A site made of cysteine side chains and loop backbone, bordered by hydrophobic and charged residues, poses a mixed chemical problem: a partner must cover nonpolar surface without leaving polar groups unsatisfied. The target here, a YHS domain-containing protein, presented such a site to a helical minibinder of 92 residues. All structures and binding outcomes were predicted by computation, and none came from an assay.

Target sequence: MNTPICPTCGCSLVRLGIKKENSIDYIQDNSEYRFCCDGCLDIFKMDPGKYLKEISNLAVCPVCLREKPIELTTKIEHEGIAYHFCRCPYCEDQFTKKPVYYIKRLAGEEIENVSNKMC

Starting binder: SRARRALVVAIMRVLVKSVVKVMKEHPNDPEYIFDHAEYRLENFMYRFRLTAREVVEGVAKAVEDLKREGKLDPRLVEEAGRLILEVLREMQ

Here is the predicted structure of the unmutated complex.
């Protein structure tokens, strides 16, 4: 289950604390995209292709919930599913201690305040 | 340049409103509010190549506009603007 990233601002919706029911769905070229707010959707509509290209290679870390280019992440497979991490050793350590908890966080089921300081 | 300034104001409007929202939802967690503002500002500055001057001018205009609209608590709008500028200063 992938955490949506707002195409305009590039923020993961889970990190922003935005639940699926409070996000903005928009269909562009038969694809559905999810925005954090109306303001970001309005900005996106001015130049859609530009913003979509910039988020296509991002992965979201299950621990810090920040976006990173996939080529700049490390990977752990858990039960056959690949999870991508920022390169800070704290995030991988926390995930290996409580993988189910952080998988639920990434899916938006267990959202807590997230400090940017750890990464 | 006029279109660029309008875009910057639109971006800062989103940012100010976002910070006001978390101030209301997490009034007793100043560290979370600061982290949220920093996360949003960093992403907006990176993706739109915003300069510090553009952020300062855009925040000032966004705060002025949001207070005039009267839909948000003007004290929170002012406080959000000040926090964003504090975050910007710490990033420099």
């Amino acid at each position: 289950m992938n955490t949506p990233i707002c195409p305009t601002c590039g923020c993961s919706l889970v990190r922003l604390g935005i639940k699926k029911e409070n996000s903005i769905d928009y269909i562009q070229d038969n694809s559905e995209y999810r925005f954090c707010c109306d303001g970001c959707l309005d900005i996106f509509k001015m130049d859609p292709g530009k913003y979509l290209k910039e988020i296509s290679n991002l992965a979201v870390c299950p621990v810090c919930l920040r976006e990173k280019p996939i080529e700049l992440t490390t990977k752990i497979e858990h039960e056959g599913i690949a999870y991508h991490f920022c390169r800070c050793p704290y995030c991988e350590d926390q995930f290996t201690k409580k993988p189910v908890y952080y998988i639920k966080r990434l899916a938006g089921e267990e959202i807590e305040n997230v400090s940017n300081k750890m990464c | 340049s006029r279109a660029r300034r309008a875009l910057v104001v639109a971006i800062m409007r989103v940012l100010v409103k976002s910070v006001v929202k978390v101030m209301k939802e997490h009034p007793n967690d100043p560290e979370y509010i600061f982290d949220h503002a920093e996360y949003r500002l960093e992403n907006f500055m990176y993706r739109f190549r915003l300069t510090a001057r553009e952020v300062v001018e855009g925040v000032a205009k966004a705060v002025e506009d949001l207070k005039r609209e009267g839909k948000l608590d003007p004290r929170l709008v002012e406080e959000a603007g000040r926090l964003i500028l504090e975050v910007l200063r710490e990033m420099q």

The binder met the target mainly through its second helix, with some contact from the first. A script chose each round's mutations and applied them to the current lead, the best binder so far.

Round 1 combined Ile11Phe, Glu31Gln and Asn43Ile. On the target, Ile11 had grazed Ile43, Glu31 had paired with Lys117, and Asn43 had rested on Cys11 while hydrogen bonding to Arg66, Glu67 and the Gly10 backbone. Predicted binding stayed level, and the mutations were set aside. Phe11 settled against target Ile43, but the salt bridge vanished and the binder's new isoleucine kept only Cys11. Added packing may have offset the polar losses.

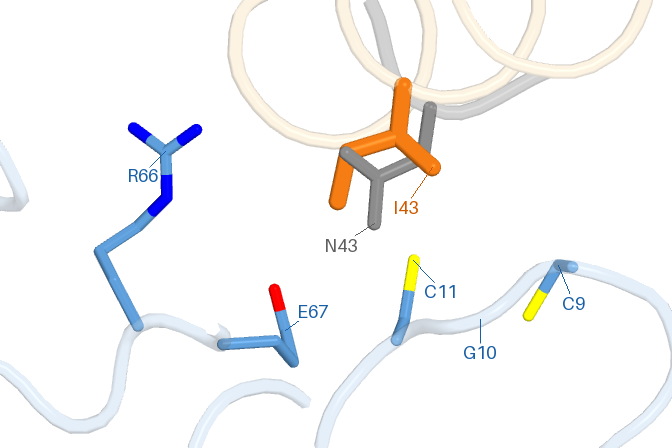
Asn43Ile, with the old side chain gray, the new one orange, and target residues including Cys11, Arg66 and Glu67 blue. Only one of the repeated predictions is pictured each time, with dashes for its possible hydrogen bonds; the text goes by what most predictions agree on, which may be fewer bonds.

Round 2 tried Asn43Gln alone, lengthening the amide that had touched target Gly10, Cys11, Arg66 and Glu67. The modelled hold on the target tightened, and this variant became the current lead. Gln43 kept those partners except Arg66. The extra methylene may have eased the geometry of the remaining hydrogen bonds, although the contacts alone did not explain the gain.

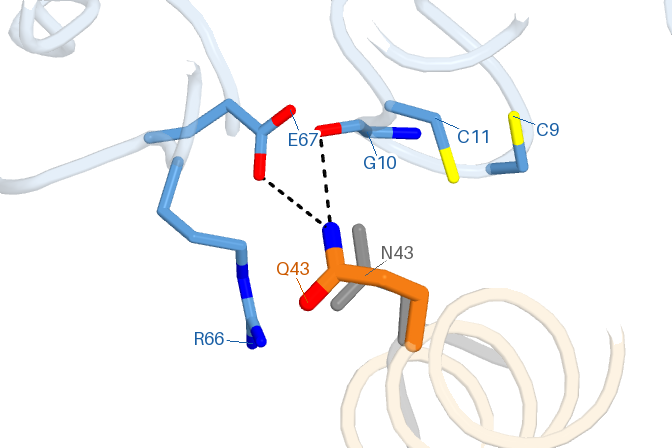
Asn43Gln beside target Gly10, Cys11, Arg66 and Glu67.

In round 3, Arg40His replaced a side chain lying against target Leu16. The variant showed essentially unchanged predicted binding and was not kept. His40 reached target Cys9 and Cys11 as well as Leu16, so broader contact here seemed insufficient by itself.

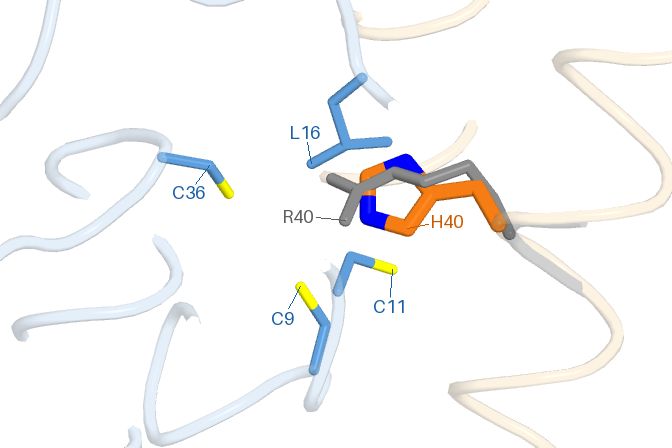
Arg40His beside target Cys9, Cys11 and Leu16.

Round 4 made Phe44Tyr, adding a hydroxyl to the ring that covered target Cys9 and Cys40. Computed binding dropped sharply, and Phe44 stayed. Tyr44 touched the same cysteines, while binder Ala10 and Asp35 lost contact with target Ile43 and Lys117, respectively. The hydroxyl probably had to shed water without finding a good partner, or crowded a close fit.

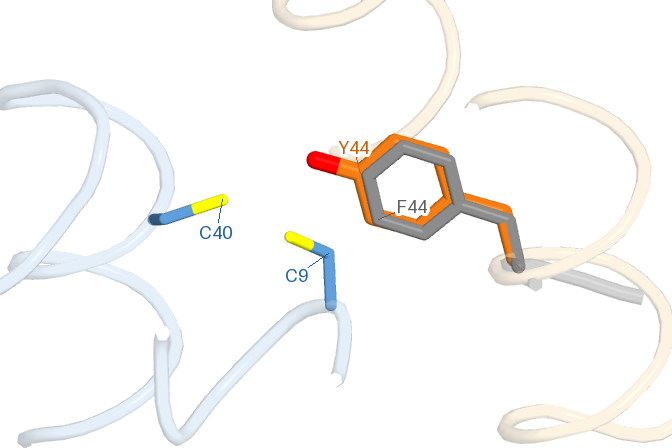
Phe44Tyr beside target Cys9 and Cys40.

Round 5, Glu38Asp, shortened an acid that formed a salt bridge with target Lys117. The predicted hold was about the same, and the current lead stood. Asp38 found no lasting partner, suggesting that the bridge was worth little, as is common for ion pairs exposed to water.

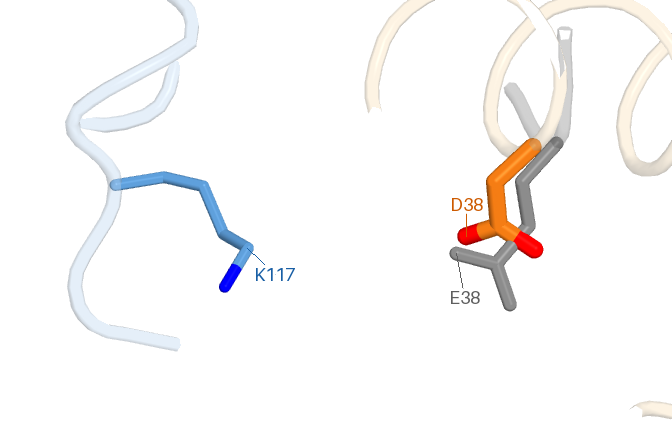
Glu38Asp with target Lys117.

In round 6, Tyr32Leu removed a ring that leaned on target Asn113. The variant showed similar computed binding and was passed over. Leu32 made the same contact, which apparently did not require an aromatic group.

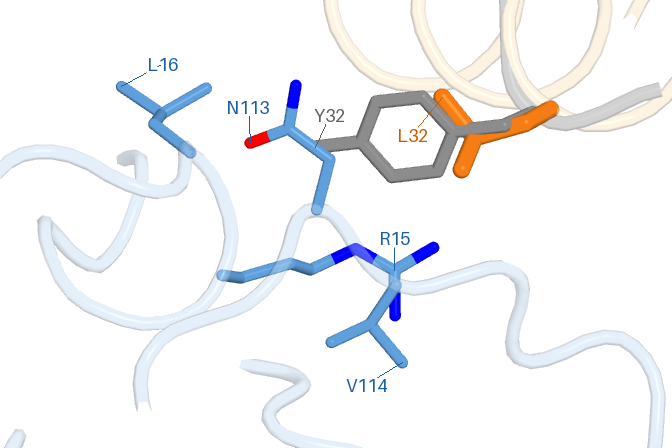
Tyr32Leu with target Arg15, Leu16, Asn113 and Val114.

Round 7 brought Ser1Asn, Asp29Asn and Glu79Leu, at positions with no persistent target contact in the current lead. Predicted binding stayed level, and none was retained. Only Asn29 came near the target, brushing Asn113, so the interface was probably little disturbed.

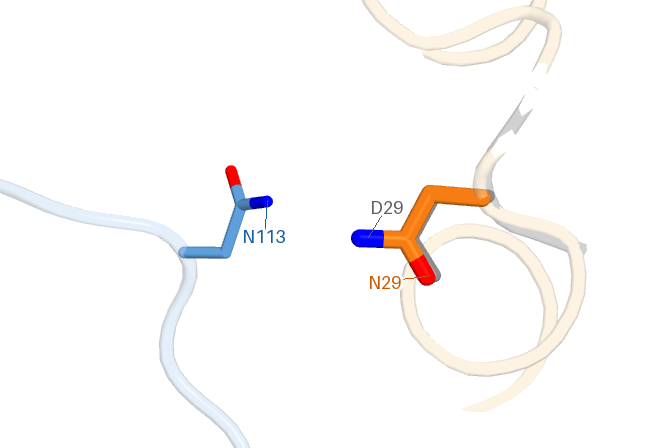
Asp29Asn with target Asn113.

Round 8, Glu38Gln, neutralized the binder's salt-bridge partner for target Lys117. The modelled hold was effectively unchanged, and Glu38 remained. Gln38 only skimmed target Asn116, while binder Glu31 took up the pairing with Lys117 and may have compensated.

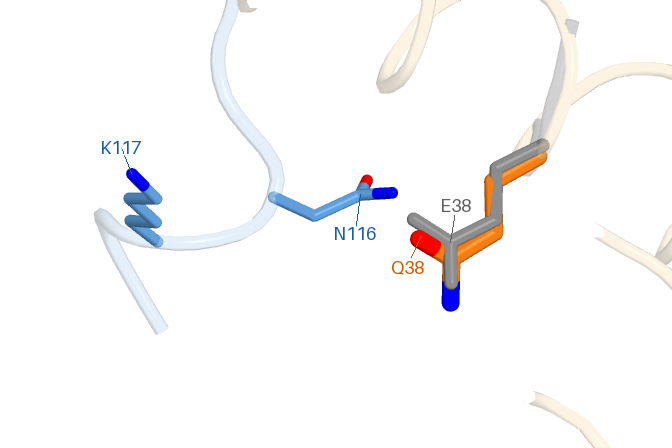
Glu38Gln with target Asn116 and Lys117.

Round 9 joined His26Asn, His36Val and Arg40His. His26 had grazed target Asn113, and His36 had just reached target Leu16, against which Arg40 lay. The variant showed better predicted binding and became the current lead. Asn26 remained marginal, Val36 packed against Leu16, and His40 spanned target Cys9, Cys11 and Leu16. Since Arg40His alone had been neutral, the gain presumably needed one or both of its companions. Nonpolar valine against leucine was a plausible contributor, but no variant isolated it.

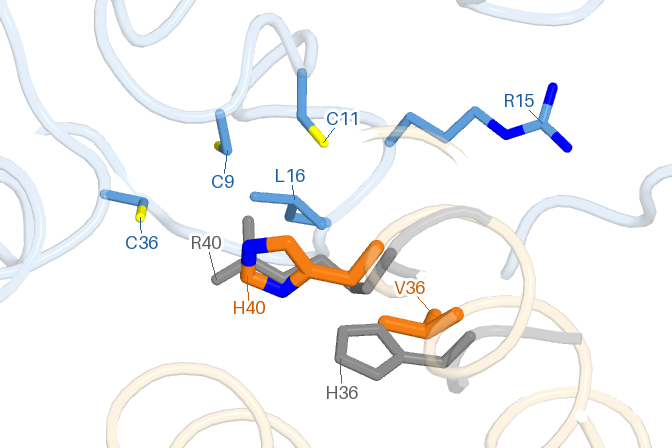
Arg40His and His36Val with target Cys9, Cys11, Arg15 and Leu16.

Round 10 introduced Ser1Asn, Ile11Val and Lys24Arg. Of the old residues only Ile11 had approached the target, at Ile43. Computed binding held level, and the set was discarded. Val11 stayed just as lightly engaged and the others stayed clear, consistent with peripheral roles.

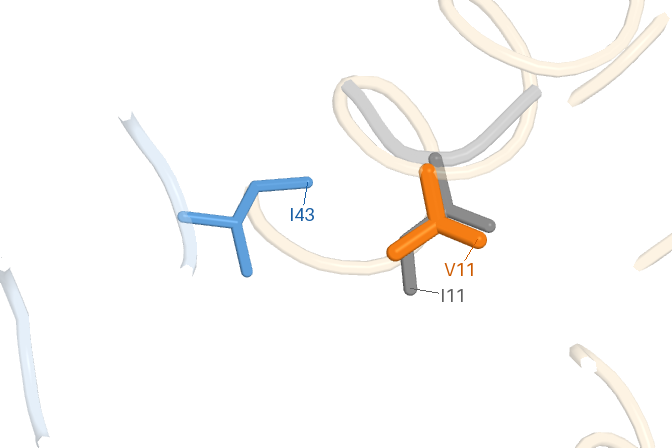
Ile11Val with target Ile43.

Round 11 combined Asp35Asn, His40Lys and Arg47Lys. Asp35 had lain against target Ser115 and Asn116, bonding to the latter's backbone, and His40 had covered target Cys9, Cys11 and Leu16. Arg47 had hydrogen bonded to the target backbone at Pro7 and Thr8, rested on Cys9 and Gly10, and paired with Glu54. The predicted hold scarcely changed, leaving the current lead in place. Asn35 lost the backbone bond, but Lys40 kept the histidine's partners, and Lys47 preserved the backbone bonds and salt bridge. One long cation could apparently stand in for another.

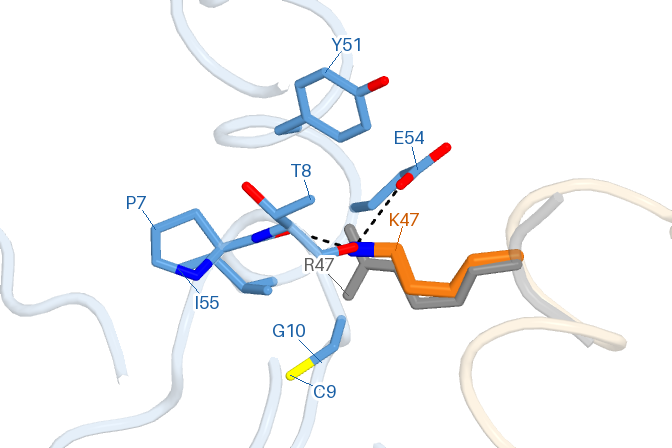
Arg47Lys with target Pro7, Thr8, Cys9 and Glu54.

In round 12, Arg47Gln removed the charge from that same link to the target's Pro7 to Gly10 loop and Glu54. The variant showed poorer predicted binding and was rejected. Gln47 still met Cys9 and the Thr8 backbone, but lost Pro7 and Gly10 and offered Glu54 a hydrogen bond in place of a salt bridge. Together with the lysine result, this suggested that positive charge and reach mattered here.

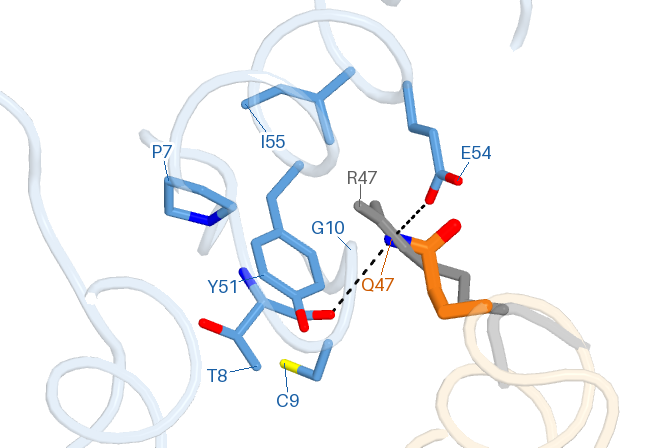
Arg47Gln with target Pro7, Thr8, Cys9 and Glu54.

Round 13 made Asp35His, Tyr39Asn and Glu42Asp. Asp35 had engaged target Ser115 and Asn116, and Glu42 had paired with target Arg66. Tyr39 had nestled among target Cys11, Arg15, Leu16 and Arg66, hydrogen bonding to Glu67 and the Ser12 backbone. Modelled binding fell steeply, and the current lead was retained. The binder shifted on the target, with Asn39 holding only Arg15, His35 making glancing contacts and Asp42 losing the salt bridge. A small amide probably could not fill the ring's place, though the blame could not be assigned to any single mutation.

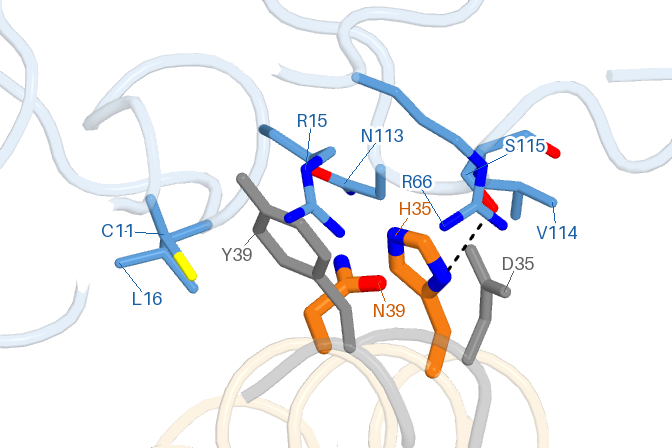
Tyr39Asn and Asp35His with target Cys11, Arg15, Leu16, Arg66 and Ser115.

Round 14 tried Asp35Glu, Tyr39Met and Glu42Gln, again replacing the acid beside target Asn116, the ring reaching target Ser12 and Glu67, and the acid paired with target Arg66. The predicted hold loosened, and the set was dropped. Glu35 bonded to target Ser115 and Met39 lay against target Arg15 and Leu16, but Gln42 had no stable partner and binder Gln43 lost its bond to Glu67. Methionine may have supplied part of the tyrosine's packing without its polar links, which would fit a milder loss than in the preceding round.

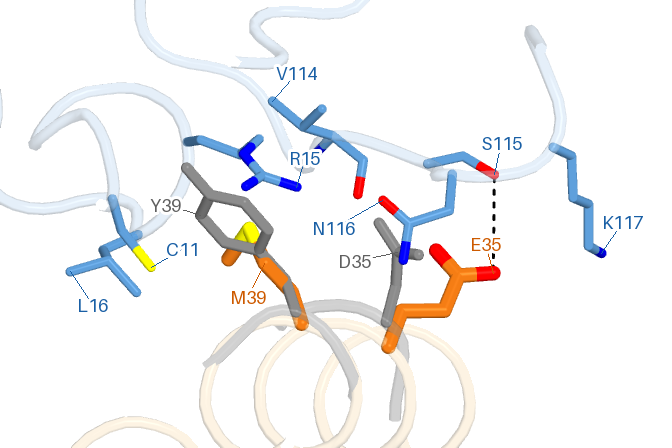
Tyr39Met and Asp35Glu with target Arg15, Leu16, Ser115 and Asn116.

Round 15 comprised Leu7Phe, Glu25Asp and Asp29Arg. In the current lead, Leu7 touched target Ile43, Glu25 grazed target Gly17, and Asp29 hydrogen bonded to target Asn113. The variant showed about equal computed binding and was not adopted. Phe7 kept Ile43, Asp25 lost touch, and Arg29 only brushed target Glu112 and Asn113. This edge seemed to tolerate even a charge reversal.

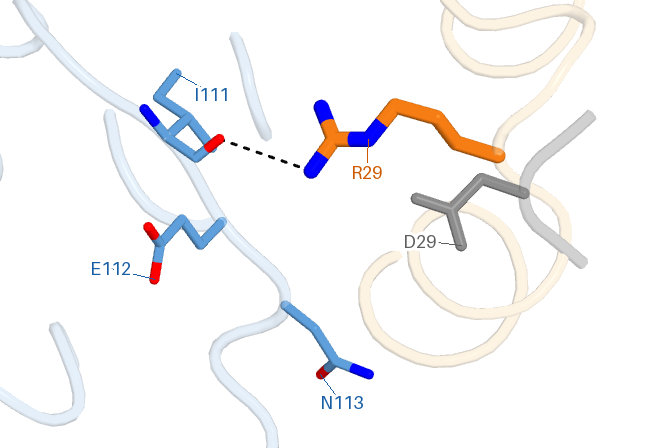
Asp29Arg with target Ile111, Glu112 and Asn113.

In round 16, Ala3Glu put a charge at a position that had no regular contact with the target. Predicted binding stayed level, and Ala3 was kept. The glutamate also found no partner and probably faced solvent.

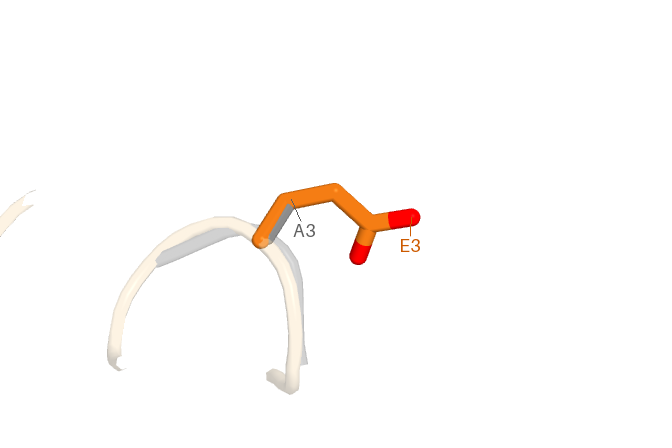
Ala3Glu, with no target residue near enough to be drawn.

Round 17 combined Glu38Leu, His40Ser and Glu42Leu. Glu38 by then only skimmed target Asn116, whereas His40 covered target Cys9, Cys11 and Leu16, and Glu42 paired with target Arg66. The modelled hold loosened greatly, and the variant was rejected. Neither leucine engaged the target, Ser40 bonded to target Arg15 instead, and the binder shifted, its Val14 moving from target Cys37 and Gly39 to Leu16. Lost bulk at position 40 and lost charge at position 42 were both plausible causes.

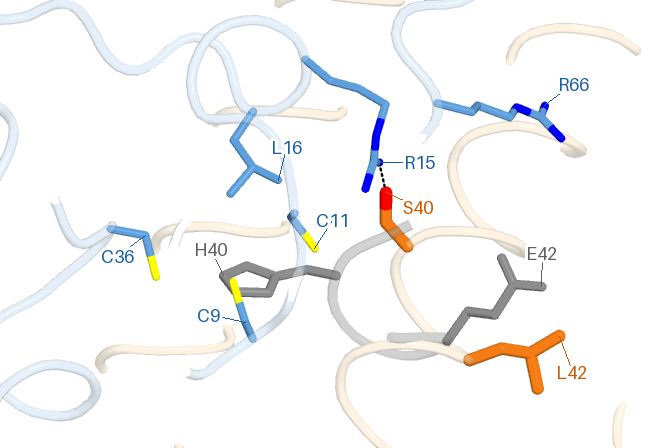
His40Ser and Glu42Leu with target Cys9, Cys11, Arg15, Leu16 and Arg66.

The best design overall was the one from round 9, carrying His26Asn, His36Val, Arg40His and the earlier Asn43Gln. It was predicted to bind better than the starting binder, through a confidently modelled interface.

Final binder: SRARRALVVAIMRVLVKSVVKVMKENPNDPEYIFDVAEYHLEQFMYRFRLTAREVVEGVAKAVEDLKREGKLDPRLVEEAGRLILEVLREMQ

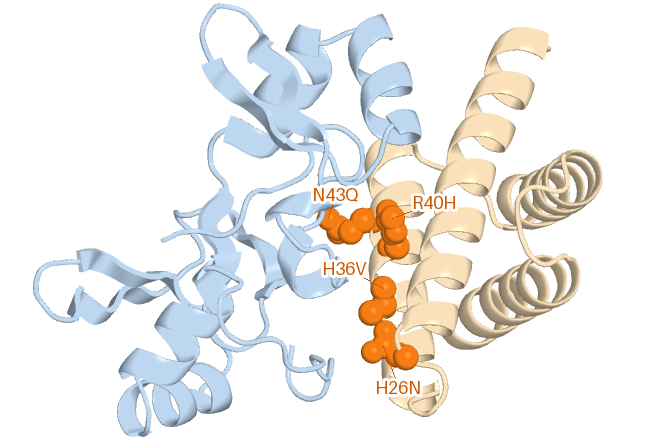
The final complex, with the target pale blue, the binder pale orange and the side chains that differ from the start as orange spheres.

Against this target, the predictions favored a second helix that combined nonpolar cover with well-placed polar groups. Binder Phe44 covered target Cys9 and Cys40, with binder Leu7, Ala10, Val14 and Phe48 extending the hydrophobic face. Position 47 suited a long cation able to reach both target Glu54 and the loop backbone, and at position 43 glutamine was preferred to asparagine. On the evidence of combined mutations, the predictions also favored tyrosine at 39 for its packing and hydrogen bonds, glutamate at 42 opposite target Arg66, and valine at 36 with a sizeable residue such as histidine at 40, both against target Leu16.

They disfavored a hydroxyl on the ring at 44, a shorter neutral residue at 47, and combinations that gave up Glu42 together with Tyr39 or the bulk at 40. Peripheral binder positions such as 3, 11, 29, 32 and 38 accepted substitutions with little predicted effect.